# Shaping a minibinder against a molybdopterin synthase sulfur carrier subunit

A tyrosine on one of the target's strands is the landmark of this site, offering a broad ring for a binder helix to lie against. The target is the molybdopterin synthase sulfur carrier subunit from a Chloroflexota bacterium, and the binder is a helical miniprotein of 92 residues.

Target sequence: MFSVKIIFFSILREKLNLREIFIECEKNTTLIQAIEILQKQIDIADYDLKSCMFAVNQKYVENSYILNENDEIAVIPPVSGGSNIIE

Starting binder: GREERKQAAIRLVEESVAAPDDVLLGNLKRIVRALNPLKGDPEIQKAAKQARVSASILLQKIEEGPDANSPEGRREMALIRAALVRFQDLAQ

All structures and effects here come from comparing computed models, and none is measured.

The starting binder works mainly through helix 3. Its Lys46, Lys49, Gln50 and Val53 gather around target Tyr60, while its Arg52 and Val53 meet target Met53. Farther along, binder Ser56 touches target Ile76, binder Ile57 and Gln60 reach target Phe9, and binder Glu64 pairs with target Arg13. From helix 2, Val32 and Arg33 rest on target Val79. Each mutant is built from, and compared with, the best design so far, called the reference.

## R33L + I57W

R33L + I57W is predicted to be harmless but no help, so the reference stays. Leucine keeps the arginine's contact with target Val79, suggesting that this contact needs no charge. Tryptophan retains target Phe9 and Gln58 and also reaches Ile7 and Ala74, yet the wider coverage brings the pair no net gain.

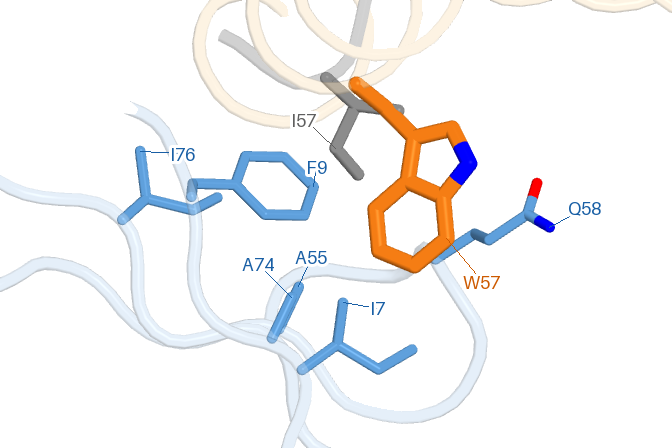
I57W, with the old side chain in gray, the new one in orange, and target residues including Ile7, Phe9, Gln58 and Ala74 in blue. The close-ups each come from a single predicted structure, whose polar contacts are dashed; some don't hold up in repeat predictions, and the text doesn't count them.

## V53M + E64Q

With V53M + E64Q, predicted affinity falls. In the reference, binder Val53 sits against target Met53 and Tyr60, and binder Glu64 forms a salt bridge with target Arg13. Methionine may crowd the first spot, and glutamine removes the charge from the second. The mutant has no reliable placement, so either could be responsible.

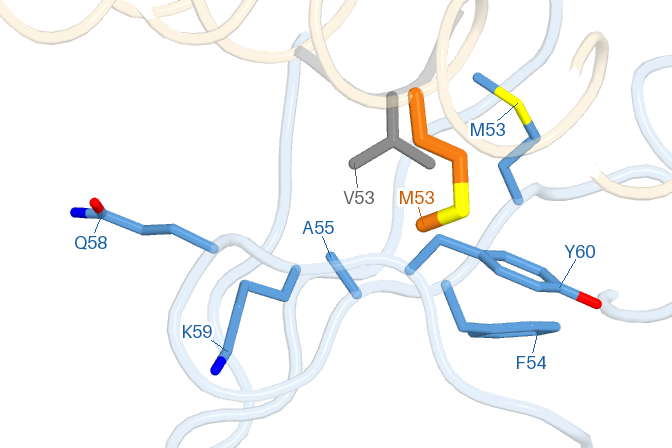
V53M laid onto the reference pose, beside target Met53, Ala55 and Tyr60.

## E14D + Q60R

The predicted effect of E14D + Q60R is negative, and the binding mode becomes uncertain. Binder Glu14, on helix 1, has no lasting target contact, whereas Gln60 lies against target Phe9 and hydrogen-bonds to the backbone of Ser10. Disturbing that arrangement seems the likelier cost in this reference.

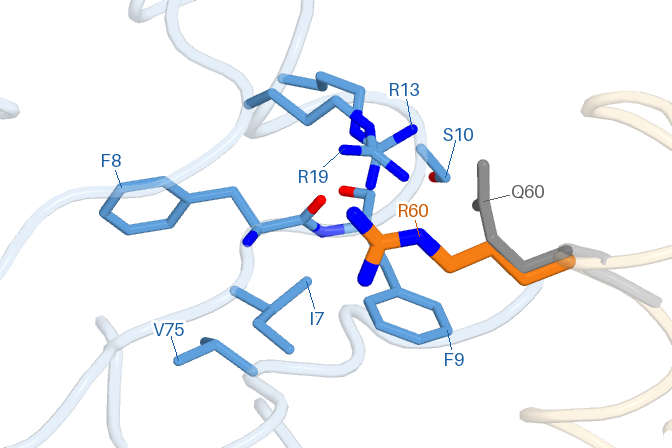
Q60R superimposed on the reference pose, near target Phe9, Ser10 and Arg13.

## K49L + V53M

K49L + V53M is predicted to be harmful. Both original side chains lean on target Tyr60, and although their replacements are hydrophobic, no dependable complex emerges. V53M has now accompanied two losses, hinting that a compact valine fits here better than a long methionine.

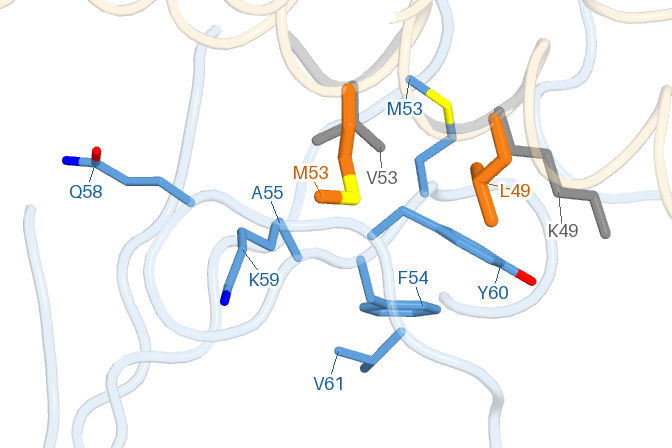
K49L and V53M placed on the reference pose, with target Met53, Tyr60 and Val61.

## R52L + V53R

Predicted affinity drops for R52L + V53R. Binder Arg52 and Val53 both contact target Met53 in the reference, but their replacements cannot be located with confidence. Arginine at 53 would bring bulk and charge into a largely nonpolar contact, a plausible penalty, though R52L may contribute.

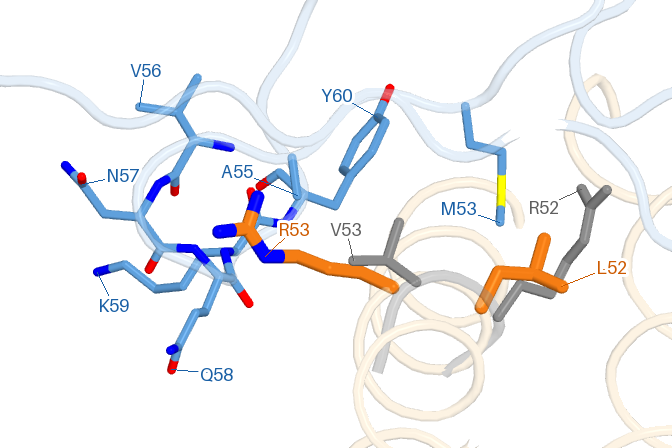
R52L and V53R laid onto the reference pose, by target Met53, Gln58 and Tyr60.

## K49V + E76L

K49V + E76L leaves predicted affinity about level and is not kept. The binder does, however, dock differently. Its residue 49 leaves target Tyr60 for Leu18 and Ile21, and its residue 76, which only grazed target Gln58, now meets Glu26. The tie therefore says little about how valine suits the original site.

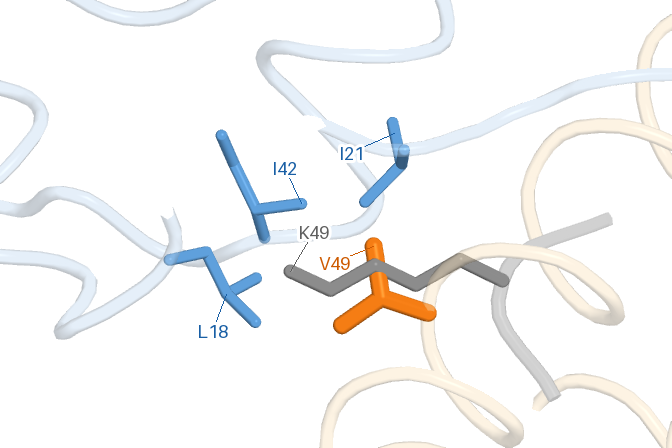
K49V with the old binder laid onto the new pose, near target Leu18, Ile21 and Ile42.

## R52A + E64R

R52A + E64R has a negative predicted effect, with no trustworthy pose. Alanine lacks the long chain that binder Arg52 lays on target Met53, and arginine at 64 would face target Arg13 with a like charge. Lost packing and repulsion are both reasonable explanations.

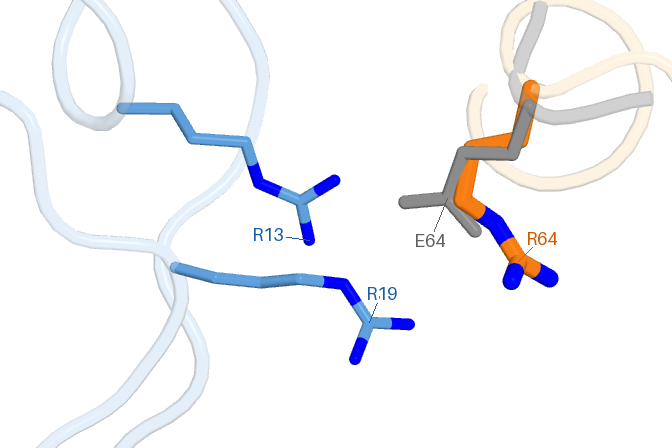
E64R overlaid on the reference pose, with target Arg13 and Arg19.

## K46Q + E76K

The predicted effect of K46Q + E76K is neutral, and the reference is unchanged. Glutamine at 46 rests on target Tyr60 as the lysine did, while lysine at 76 turns a glancing contact with target Gln58 into a hydrogen bond. An exposed hydrogen bond competes with water, which may be why nothing is gained.

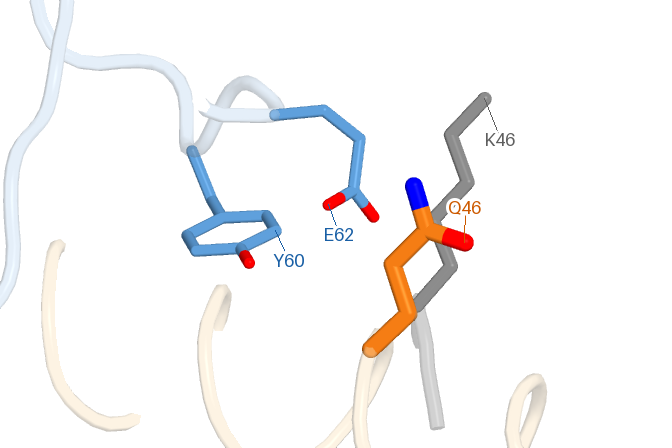
K46Q beside target Tyr60 and Glu62.

## K49V + Q60M

Predicted affinity falls with K49V + Q60M, and the docking is unresolved. Valine has less reach than the lysine that lies along target Tyr60. Methionine could plausibly still cover target Phe9, but it has no amide to reproduce the glutamine's hydrogen bond to the Ser10 backbone.

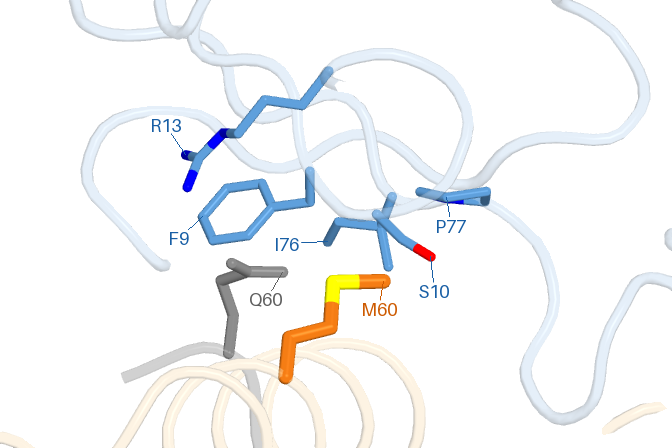
Q60M among target Phe9, Ser10 and Pro77.

## Q60R + Q92N

Q60R + Q92N is predicted to do harm and gives no settled pose. Binder Gln92, at the chain's end, makes no consistent target contact. Q60R has now fared poorly with two different partners away from the interface, which suggests that, in this reference, arginine does not make up for the glutamine's contacts with target Phe9 and Ser10.

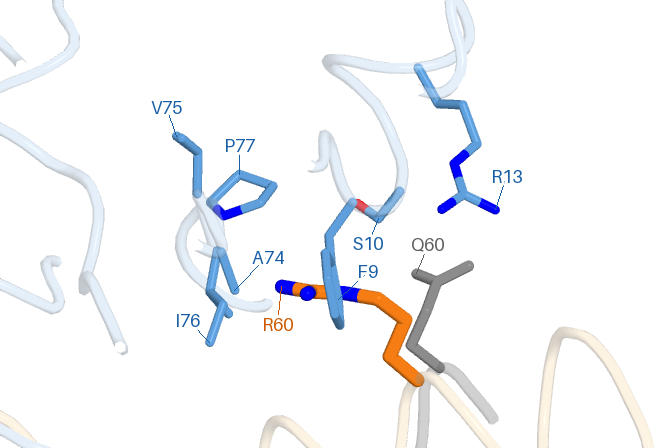
Q60R set onto the reference pose, with target Phe9, Ser10, Arg13 and Pro77.

## S56M + E64R

For S56M + E64R, the predicted effect is negative. The small binder Ser56 lies against target Ile76, where methionine may not fit, and E64R again reverses the charge opposite target Arg13. The modelled complex is too uncertain to tell these costs apart.

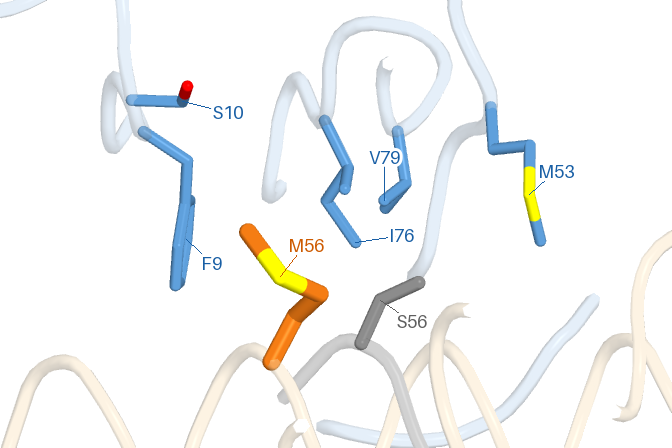
S56M near target Phe9, Met53, Ile76 and Val79.

## Q50V + V53L

Q50V + V53L lowers predicted affinity, leaving no clear binding mode. Binder Gln50 both touches target Tyr60 and hydrogen-bonds to its backbone, a bond that a valine side chain cannot make. Leucine at 53 adds just one carbon but moves the branch point outward, which may spoil the fit against target Met53 and Tyr60.

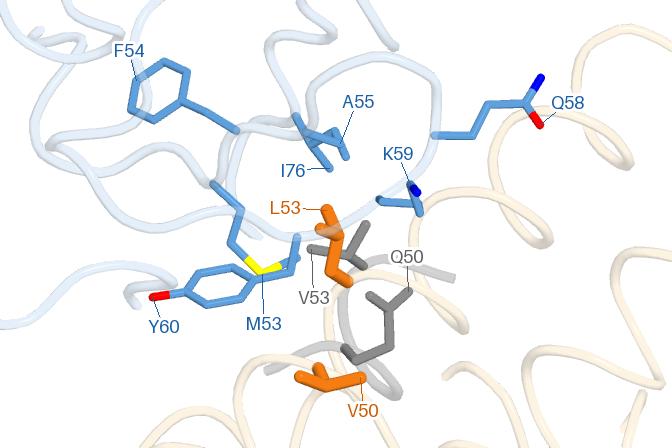
Q50V and V53L laid onto the reference pose, by target Met53, Tyr60 and Ile76.

## V53L + E76R

V53L + E76R is also predicted to be harmful, and its placement is unreliable. Binder Glu76 only brushes target Gln58, and an earlier mutant tolerates lysine there. Suspicion thus falls on position 53, beside target Met53 and Tyr60, where every larger residue tried accompanies a loss, although none is tested alone.

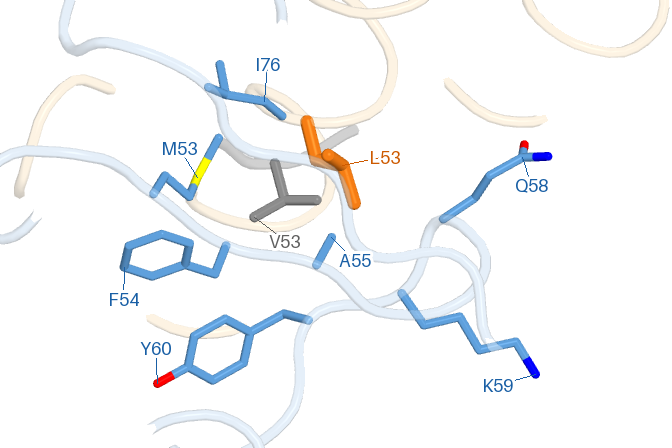
V53L with target Met53, Ala55, Tyr60 and Ile76.

## R33S + E64N

Predicted affinity declines with R33S + E64N, again without a convincing pose. Serine may be too short to reach target Val79 as arginine and leucine do. Asparagine, shorter than glutamate and uncharged, cannot preserve the salt bridge to target Arg13.

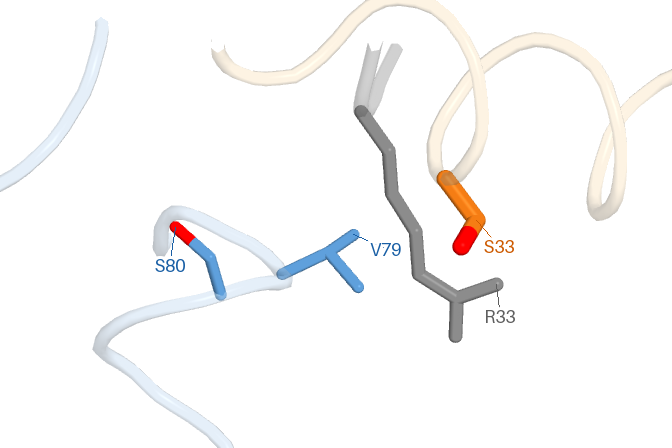
R33S next to target Val79 and Ser80.

## R52F + Q60F

With R52F + Q60F, predicted affinity rises, and this mutant becomes the reference. Binder Phe52 keeps the arginine's contact with target Met53 and adds Val79. Binder Phe60 gives up the glutamine's hydrogen bond and lies against target Phe9, Ser10 and Pro77. The rings probably suit these largely nonpolar patches, though neither can be credited alone.

The binder also shifts. Its Lys39 and Lys49 now touch target Met53, while its Val53 leaves that methionine and its Ile57 leaves target Phe9.

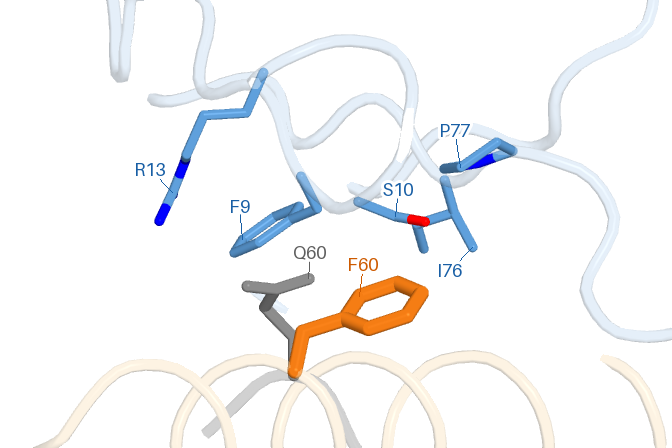
Q60F among target Phe9, Ser10, Arg13 and Pro77.

## M77K + R81Q

The predicted effect of M77K + R81Q is strongly positive, and both mutations carry forward. Neither helix 4 position holds a steady contact with the target before or after, so direct contacts do not explain the gain.

The effect may be indirect, since the pose moves again. Binder Val32 gains packing against target Ile86, binder Gln50 against target Tyr60, and binder Phe52 against target Ile76. Meanwhile, binder Lys39 leaves target Met53, and binder Lys49 and Gln50 lose their hydrogen bonds to target Tyr60.

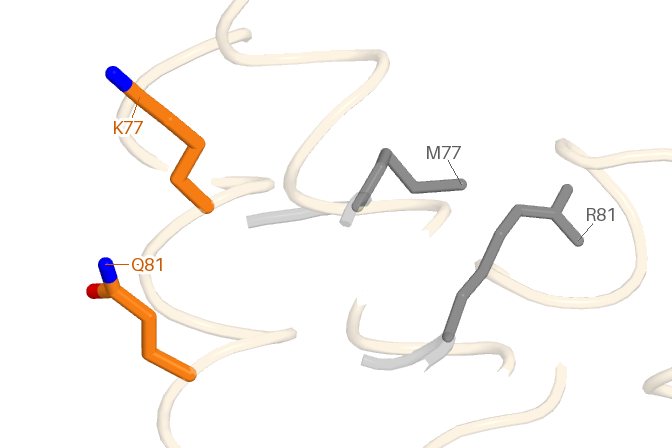
M77K and R81Q with the old binder laid onto the new pose, and no target residue near enough to draw.

## E4A + F60R

E4A + F60R is predicted to be helpful and gives the new reference. Binder position 4 has no stable target contact in either form. Binder Phe60 has been resting on target Phe9 and Arg13; arginine keeps Phe9 and hydrogen-bonds to the backbone of target Phe8, despite the like charges of Arg13 and Arg19 nearby. Binder Leu79 also picks up target Ile85.

Arginine at 60 accompanies losses in the starting design, so its value seems to depend on context. The shifted pose may put the backbone within reach, and binder Glu64 may offset the repulsion, but E4A could share in the gain.

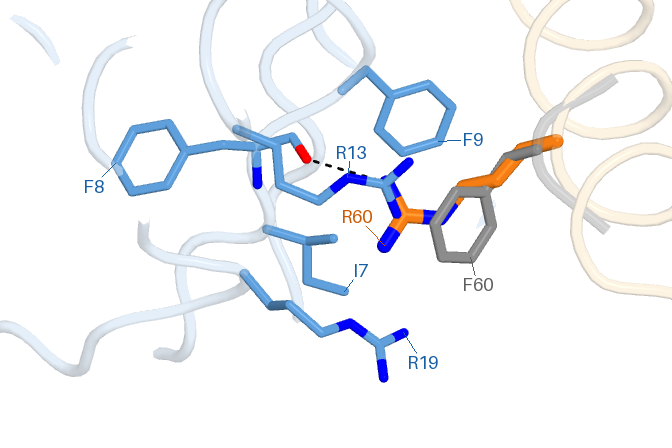
F60R with target Phe8, Phe9, Arg13 and Arg19.

## The resulting design

The best design carries E4A + R52F + Q60R + M77K + R81Q. Its predicted affinity is far above that of the start, and its interface is modelled with confidence.

Final binder: GREARKQAAIRLVEESVAAPDDVLLGNLKRIVRALNPLKGDPEIQKAAKQAFVSASILLRKIEEGPDANSPEGRREKALIQAALVRFQDLAQ

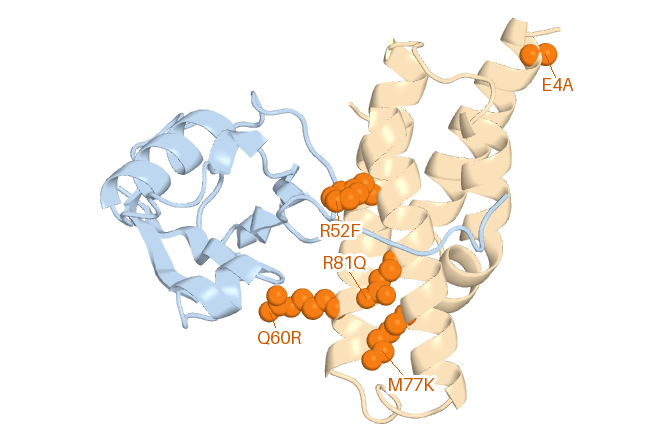
The whole final complex, with the target in pale blue, the binder in pale orange, and side chains that differ from the start as orange spheres.

## What this target wants from a binder

The predictions favor a helix with a closely fitted, mostly nonpolar middle. On the binder, that means an aromatic residue at 52 over target Met53, Ile76 and Val79, a compact valine at 53 against target Ala55, Tyr60 and Ile76, and probably a small residue at 56. Position 57, by target Phe9 and Gln58, accepts isoleucine or tryptophan. Long polar side chains at binder 49 and 50 cover target Tyr60.

Charges flank this middle. Binder Lys46 pairs with target Glu62, although glutamine is tolerated in the starting design, and binder Glu64 pairs with target Arg13 and Arg19. Binder position 60 does best covering target Phe9, with arginine bonding to the Phe8 backbone in the final pose. Helices 2 and 4 hold the target's tail: binder Lys29, Val32, Leu79 and Ala82 gather on target Ile85 or Ile86, binder Arg33 bonds to the backbone of target Glu87, and binder Leu84 and Gln88 meet target Val79.

The predictions argue against enlarging binder Val53 and against neutralizing or reversing binder Glu64, though both lessons are inferred from paired mutations. They also favor exploring positions outside the interface, and revisiting a rejected mutation once the pose has moved.